# A nanobody against the helices and loops of TerB

The site considered here, on the tellurite resistance protein TerB from Rhodocyclales, poses a mixed chemical problem. Its helices display aliphatic side chains among charged ones, while the adjoining loops offer both hydrophobic groups and polar backbone. A binder has to cover the nonpolar surface without leaving the polar groups it buries short of partners.

Target sequence, which may be one domain of the protein: MRSYPTNSPAAIARLIAMAMLADGRLDNREIDWINHHDTAAMVGVDRETLIQVLLDCCRDVITEAEQERVFLLEEARLARLADDITDRALQKVALSAMLIIAKADGTVSEGEEPLLRYLMQRWGLTLDDLAAA

Starting nanobody (VHH): DVQLVESGGGLVQAGGSLRLSCAASGFTNNDGFMYWGRQAPGKGREWVSGIIQSLIGAAYASSVKGRFTISRDNAKNTLYLQMNNLKPEDTALYYCARLRVDGRGVLRVYWGQGTQVTVSS

Here is the predicted structure of the unmutated complex.
């Protein structure tokens, strides 16, 4: 997994990209989110950066899969993703964006739920904390 | 019964062009990330280009950027690679692949058998 600066737009974009991958479908829902939301206003990440990071995540995961079996949500990976964002306001923004994507069809998918739960637990955030923001 | 079948390979002179196709069957939908890889004799697999099904965008290895174009026809369930200005170092077995994540979070990659591209100088 490549390295991004801590609290950078790319580090935030990677969390969003991982939520999209964990859903198991890179489909019209992700397109609608990217096309119908001002990502710069929501998460501080412009659309071009988000798309590039998503493509890079897909490439990185494929490279890993050619060398070994890959479990997308393994703990070591999740810990690195979480540690790239140390600013509490950015953590709240990232989780809020991920929840909006996850709820596009009215439910959080089985693939996305473990990621969201892990981040909330590691960052010490609750749903009440996200509503107050 | 998942299958990916590549076609369009062959022998071409340097500077020439080829268009590769990858026909997919046995998938219930066209979701996911699809890509082209290649493997030259005695070398490991190299990622060439990938595309998201919904055509958000495409990515290219630096060695092929500006020369190769990936595209996807969802109605035909077919992936394409237009290769222009071919060089001898592009000689390889080209294969398409599809990335999916199953309900247990396990990454699965489905591979085709490949189509040979040989670029003569």
């Amino acid at each position: 997994m490549r390295s991004y600066p801590t609290n950078s737009p790319a580090a935030i974009a990677r969390l969003i990209a991982m939520a999209m991958l964990a859903d198991g479908r890179l489909d019209n829902r992700e397109i609608d989110w990217i096309n119908h939301h001002d990502t710069a206003a929501m998460v501080g990440v412009d659309r071009e950066t988000l798309i590039q990071v998503l493509l890079d995540c897909c490439r990185d995961v494929i490279t890993e899969a050619e060398q070994e079996r890959v479990f997308l949500l393994e703990e070591a990976r999740l810990a690195r993703l979480a540690d790239d964002i140390t600013d509490r306001a950015l953590q709240k923004v990232a989780l809020s964006a991920m929840l909006i994507i996850a709820k596009a069809d009215g439910t959080v998918s089985e693939g996305e739920e473990p990621l969201l739960r892990y981040l909330m637990q590691r960052w010490g955030l609750t749903l009440d904390d996200l509503a107050a923001a | 019964d998942v299958q990916l079948v590549e076609s369009g390979g062959g022998l071409v002179q340097a500077g020439g062009s080829l268009r590769l196709s990858c026909a997919a069957s046995g998938f219930t939908n066209n979701d996911g990330f699809m890509y082209w890889g290649r493997q030259a004799p005695g070398k490991g697999r190299e990622w060439v280009s990938g595309i998201i099904q919904s055509l958000i965008g495409a990515a290219y290895a630096s060695s092929v950027k500006g020369r190769f174009t990936i595209s996807r026809d969802n109605a035909k369930n077919t992936l394409y690679l237009q290769m222009n200005n071919l060089k001898p170092e592009d000689t390889a077995l080209y294969y398409c692949a599809r990335l999916r994540v199953d309900g247990r979070g396990v990454l699965r990659v489905y591979w085709g058998q490949g189509t040979q591209v040989t670029v003569s100088s």

Residues are numbered sequentially along each chain, not by an antibody scheme. Every complex described is a computed model, and every binding outcome is a prediction rather than a measurement.

In the starting design, the binder's Phe33 and Tyr35 (CDR1), Ile52, Ser54, Ile56 and Ala59 (CDR2), Leu99 (CDR3), and Trp47 and Trp111 (framework) lie against the target's helices. CDR3 also runs along a target loop, where the binder's Gly105 and Leu107 form backbone hydrogen bonds with the target's Leu72 and Val70, respectively. This design is the first running best.

## 1. Gly105Met

Gly105Met, in CDR3, leaves predicted binding essentially unchanged. Methionine keeps the glycine's backbone hydrogen bond to target Leu72 and adds packing against target Ala22, Leu73 and Gly111. There is evidently room for a side chain, but filling it brings no clear gain, and glycine stays.

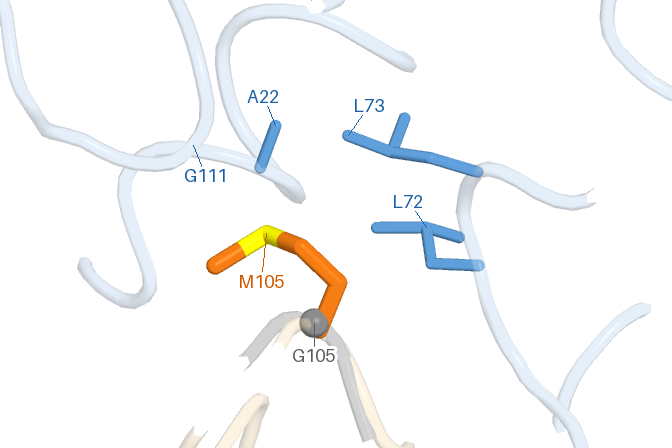
Gly105Met beside target Ala22, Leu72, Leu73 and Gly111, with the old residue in gray, the new side chain in orange and target residues in blue. Here and below, any dashes link polar atoms that lie close in one sampled model; the text follows the consensus of the predictions, so the two can differ.

## 2. Asp31Trp

The CDR1 substitution Asp31Trp is predicted to bind about as well as the running best. Aspartate only grazes target Arg25 and Asp27, and the much larger indole finds no stable contact. Elsewhere, binder Val101 gains packing on target Leu21. The substitution is not kept.

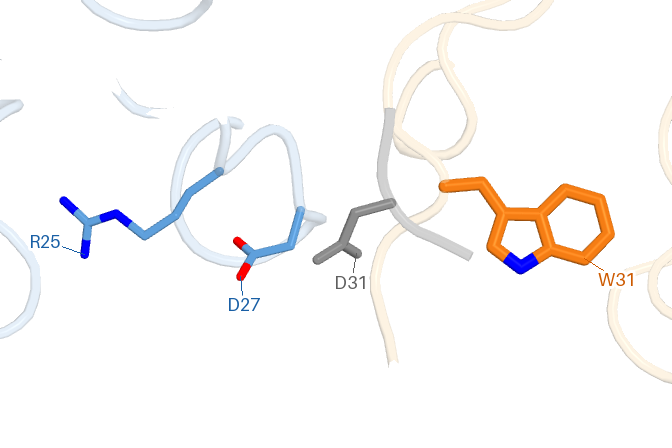
Asp31Trp with target Arg25 and Asp27.

## 3. Asp31Gln

With Asp31Gln, predicted binding is again unchanged. Glutamine removes a negative charge near target Asp27 and rests against that residue. A neutral amide might suit an acidic neighbor better, but any such benefit is too small to show, so aspartate remains.

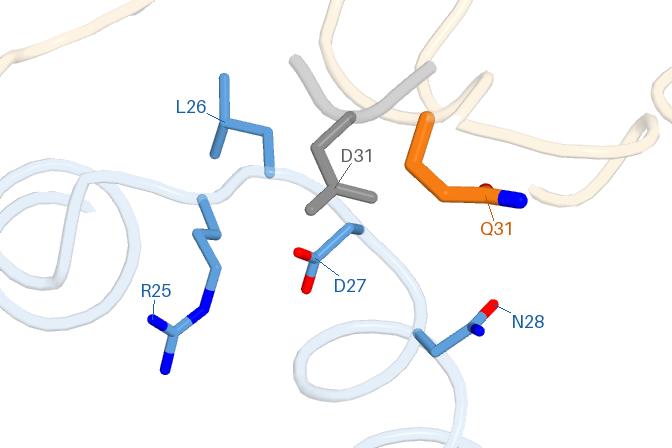
Asp31Gln near target Arg25, Leu26, Asp27 and Asn28.

## 4. Gly105Arg

Gly105Arg makes no appreciable difference to predicted binding. The backbone bond to target Leu72 persists, while the arginine lies against target Leu73 and donates a hydrogen bond to the backbone of target Glu110. The cost of ordering a long side chain may offset the new contacts, as it may for methionine. Glycine is retained.

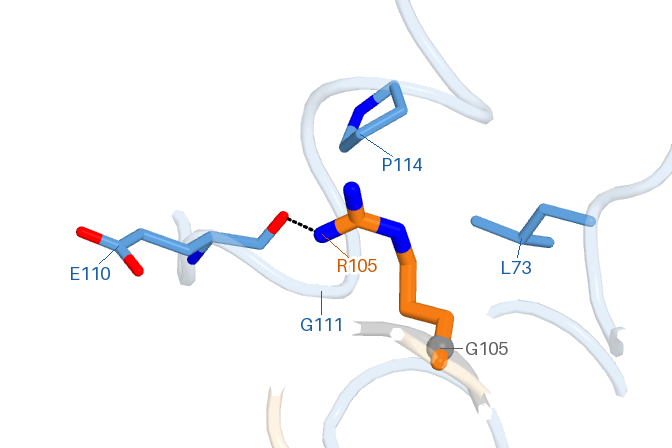
Gly105Arg with target Leu73, Glu110, Gly111 and Pro114.

## 5. Ala59Phe

The Ala59Phe variant, altered in CDR2, is predicted to bind worse and is set aside. Alanine's methyl group sits against target Leu55, and the phenyl ring reaches both that residue and target Ile51. The partners are chemically compatible, so the likely difficulty is shape: a rigid ring may crowd a spot where the binder approaches the helix closely.

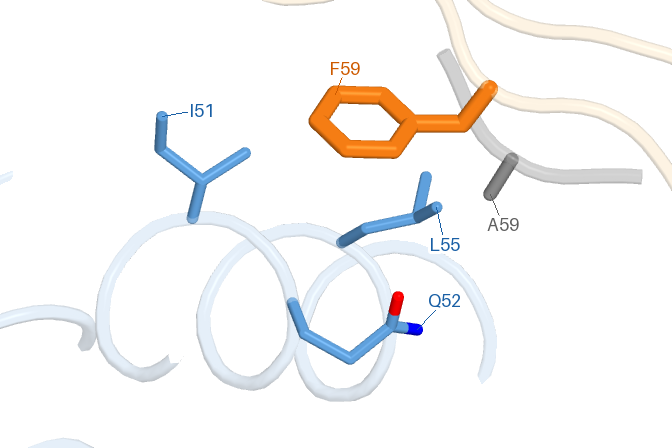
Ala59Phe against target Ile51, Gln52 and Leu55.

## 6. Val109Met

Predicted binding holds level with Val109Met in CDR3. Valine just brushes target Ala65, whereas the longer methionine packs along target Ile62, Ala65 and Glu66. Wider coverage of the helix yields no advantage here, and valine stays.

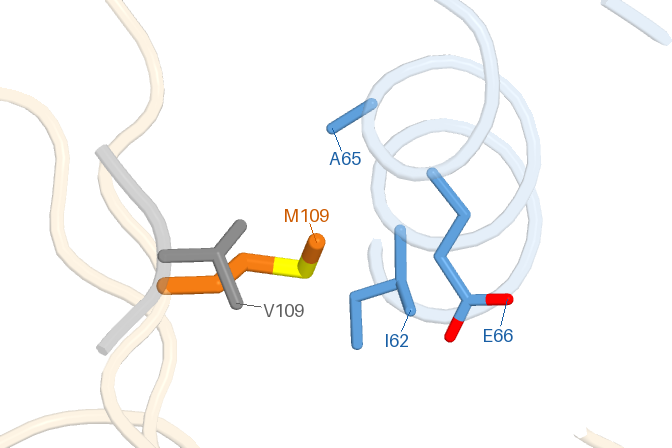
Val109Met alongside target Ile62, Ala65 and Glu66.

## 7. Ile56Val

Ile56Val, in CDR2, is predicted to bind much like the running best and is not adopted. Isoleucine touches a hydrophobic cluster formed by target Ile31, Ile34 and Ile51, of which valine keeps only Ile51. Binder Phe33 meanwhile picks up target Leu21. Either that compensates, or full coverage of the cluster matters little.

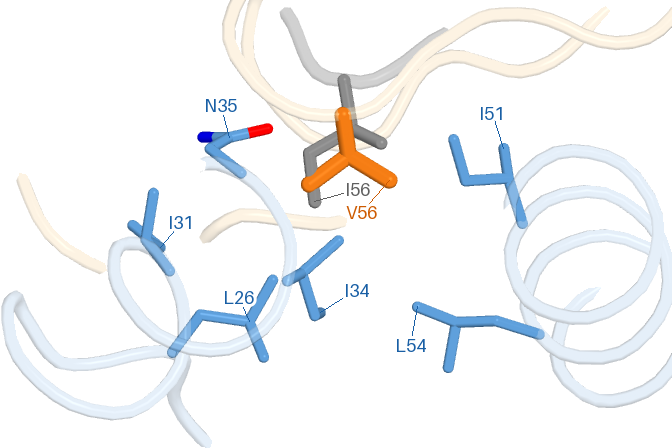
Ile56Val among target Leu26, Ile31, Ile34, Asn35, Ile51 and Leu54.

## 8. Asp31Thr

Asp31Thr leaves predicted binding where it was. Like aspartate, threonine skims target Arg25 and Asp27, and it adds an equally faint contact with target Leu26. Its branched side chain gains no firm hold on this loop, and the running best stands.

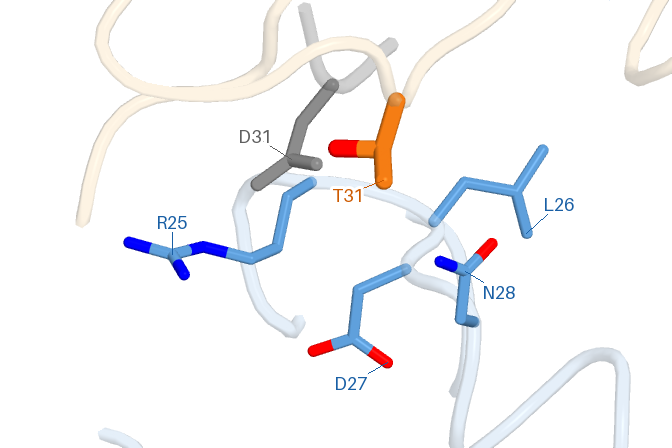
Asp31Thr near target Arg25, Leu26, Asp27 and Asn28.

## 9. Asp31Gly

Removing the side chain with Asp31Gly has no clear effect on predicted binding. Slight contact with target Leu26 replaces that with Arg25 and Asp27, and binder Ile56 loses its packing on target Ile51. The aspartate side chain appears to contribute little, though it stays in the running best.

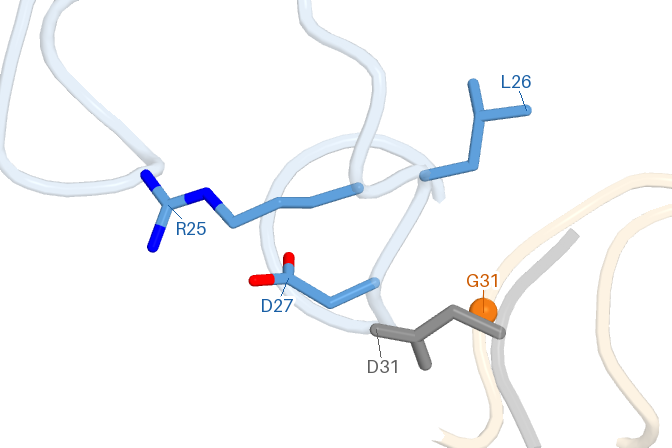
Asp31Gly with target Arg25, Leu26 and Asp27.

## 10. Asp31Ser

Asp31Ser is also neutral for predicted binding and is not carried forward. Serine settles against target Asp27, which aspartate hardly reaches. Such indifference to size and charge suggests that binder position 31 lies at the solvent-exposed rim of the interface.

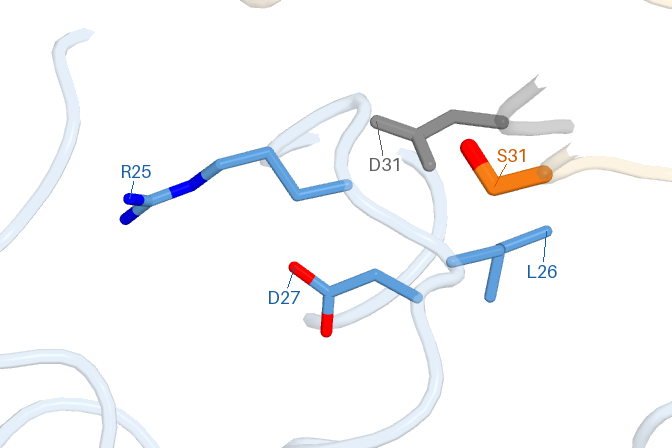
Asp31Ser beside target Arg25, Leu26 and Asp27.

## 11. Gly57Lys

For Gly57Lys, in CDR2, predicted binding is unchanged. Glycine lightly touches target Leu55, whereas lysine lies against target Ile51. Farther away, target Glu68 gains a salt bridge with binder Arg108 and a backbone hydrogen bond with binder Val109. However, binder Ile56 releases target Ile31 and Ile51, and binder Trp111 leaves target Glu66. The gains and losses plausibly cancel, and glycine is kept.

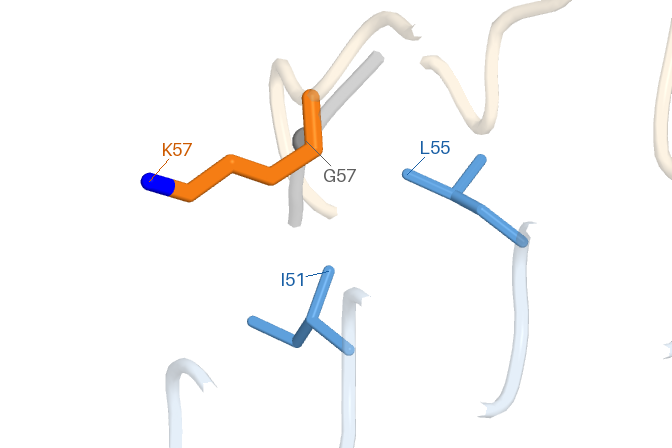
Gly57Lys with target Ile51 and Leu55.

## 12. Leu107Ala

The CDR3 variant Leu107Ala is predicted to bind better and becomes the running best. Leucine packs against target Val61 and Val70. Alanine gives up that packing, keeps the backbone hydrogen bond to Val70 and meets target Leu72. Binder Leu99 now reaches target Val61, and in CDR2 the binder's Leu55 takes over from Ile56 against target Ile31 and Ile51.

A reasonable inference is that leucine is too bulky for the space between the target's helix and loop. A methyl group may let CDR3 seat more comfortably while preserving its backbone pairing.

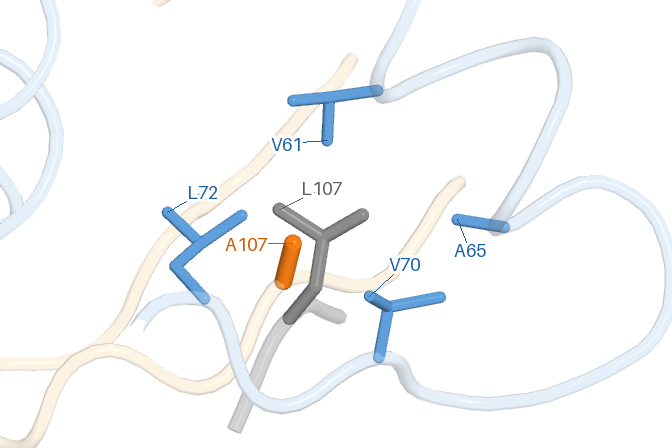
Leu107Ala among target Val61, Ala65, Val70 and Leu72.

## 13. Ala58Thr

Added to the design that now carries Ala107, Ala58Thr leaves predicted binding about the same. Either residue at this CDR2 position makes only glancing contact with target Leu55, so threonine's extra atoms find little to do. The binder's own Leu55 loses contact with target Ile51 at no evident cost. The substitution is dropped.

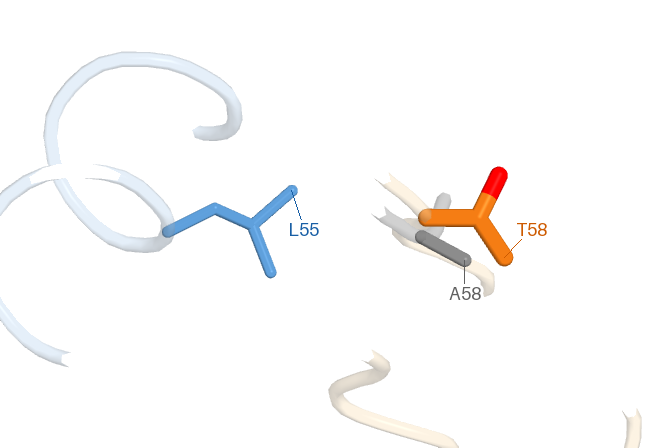
Ala58Thr near target Leu55.

## 14. Arg108Lys

Arg108Lys, in CDR3, is predicted to bind no better or worse. Arginine packs against target Arg69, and lysine places its own positive charge close to that residue. Both pair like charges, so the exchange probably alters the electrostatics little. Arginine remains.

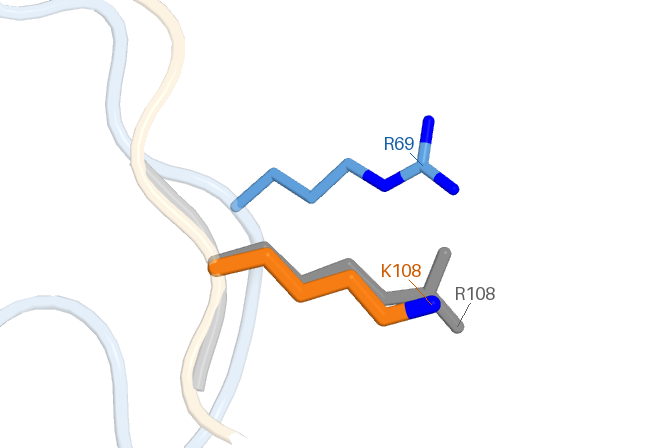
Arg108Lys beside target Arg69.

## 15. Tyr35Leu

Predicted binding is unchanged by Tyr35Leu in CDR1. Leucine preserves the tyrosine's contact with target Ile62, suggesting that an aromatic ring is not essential here. In the binder's framework, Arg45 gains a salt bridge to target Glu66 and Trp111 reaches target Ile62, while binder Leu55 in CDR2 loses target Ile51. With no net benefit, tyrosine stays.

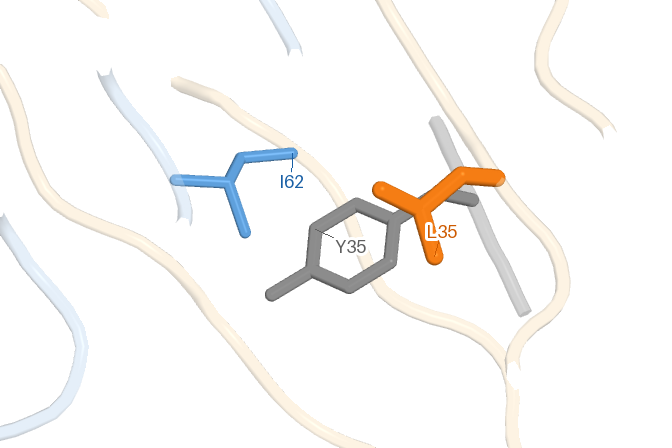
Tyr35Leu against target Ile62.

## 16. Leu55Asp

Leu55Asp, in the binder's CDR2, matches the running best in predicted binding and is not retained. Leucine's packing on target Ile31 and Ile51 gives way to faint contacts with target Asn28 and Arg47. Binder Ile56 returns to the vacated isoleucines, and binder Gln53 gains a hydrogen bond to the backbone of target Leu26. Neighboring CDR2 residues seem able to stand in for each other, which could explain why so drastic a chemical change is tolerated.

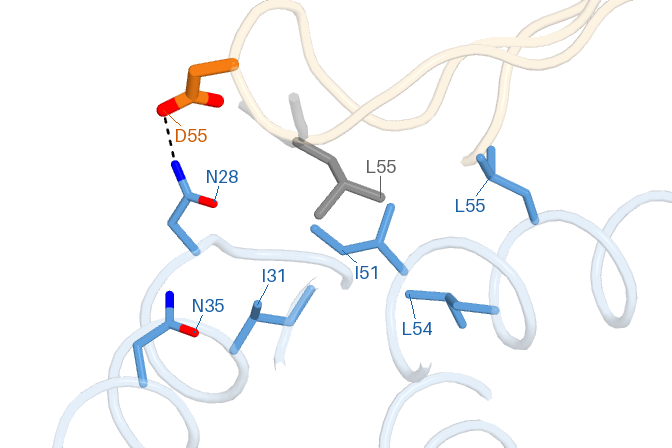
Binder Leu55Asp with target Asn28, Ile31, Asn35, Ile51, Leu54 and Leu55.

## 17. Asn30Lys

Asn30Lys, in CDR1, does not shift predicted binding. Asparagine grazes target Leu26 and Asn28, and lysine grazes target Leu26 and Asp27. The new positive charge forms no salt bridge with that aspartate, and the running best is unaltered.

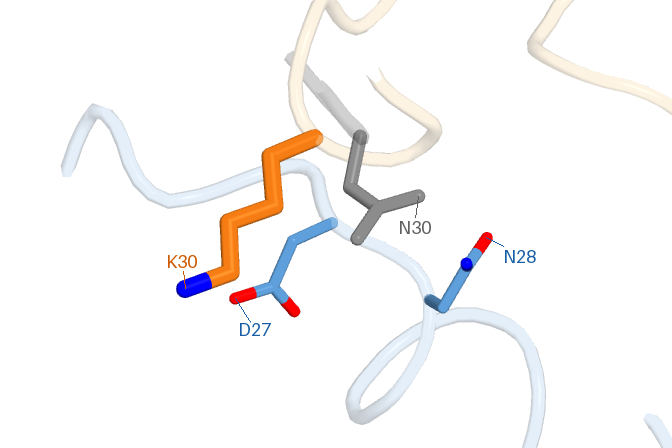
Asn30Lys near target Asp27 and Asn28.

## 18. Phe33Tyr

Predicted binding is improved by Phe33Tyr in CDR1, and the substitution is kept. Phenylalanine lies against target Leu55, Cys58 and Ile62, while tyrosine retains Cys58 and Ile62. The hydroxyl may favor a different ring position or suit a partly exposed edge, but it shows no hydrogen bond to the target, and the contacts alone do not explain the gain.

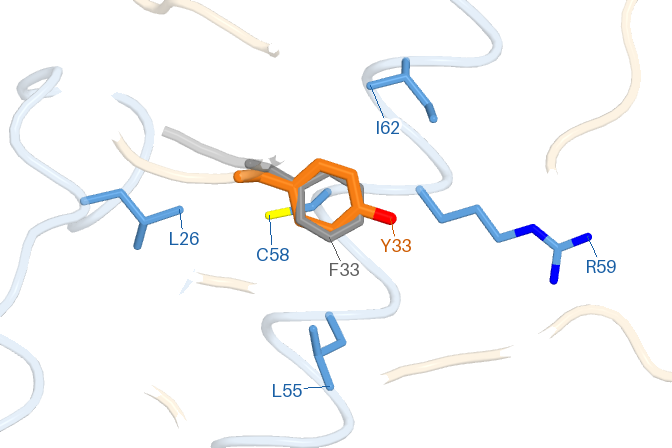
Phe33Tyr with target Leu26, Leu55, Cys58, Arg59 and Ile62.

## The final design

The best design overall is Phe33Tyr + Leu107Ala. It is predicted to bind far better than the starting nanobody, and its interface is modelled with confidence.

Final sequence: DVQLVESGGGLVQAGGSLRLSCAASGFTNNDGYMYWGRQAPGKGREWVSGIIQSLIGAAYASSVKGRFTISRDNAKNTLYLQMNNLKPEDTALYYCARLRVDGRGVARVYWGQGTQVTVSS

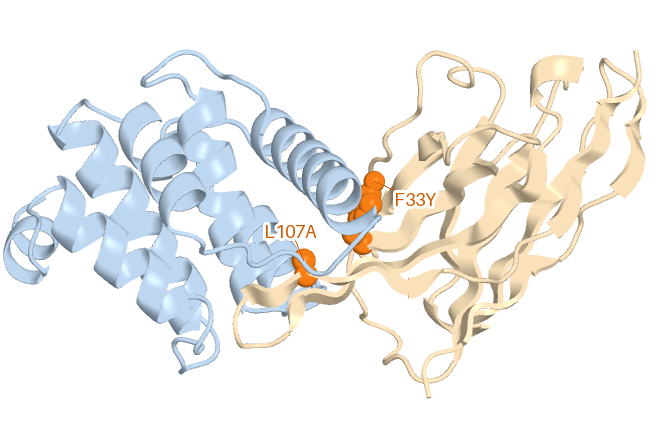
The whole final complex, with the target in pale blue, the binder in pale orange and the Tyr33 and Ala107 side chains as orange spheres.

## What this target wants from a binder

The predictions favor a closely fitted, largely nonpolar surface over the target helix that runs through Ile51 to Glu66. Target Ile62 is its focus, met by binder Tyr33, Tyr35, Leu99 and Val109. Tyrosine is preferred to phenylalanine at binder position 33, while position 35 accepts leucine and position 109 accepts methionine. Binder Ile52, Trp47 and Trp111 extend the contact along the helix, although no variant tests them.

Along the target's loops, the favored model relies on CDR3 backbone hydrogen bonds, from binder Gly103, Gly105 and Ala107 to target Gly111, Leu72 and Val70, respectively. In CDR2, a hydrophobic residue at either binder position 55 or 56 appears sufficient to cover target Ile51.

The predictions disfavor bulk where the fit seems tight: alanine does better than leucine at binder position 107 and better than phenylalanine at position 59. They give no reward for the changes tried at binder positions 30, 31, 57, 58, 105 and 108, even where contacts are added. At this site, the fit of side chains already in the interface appears to count for more than extra contacts around it.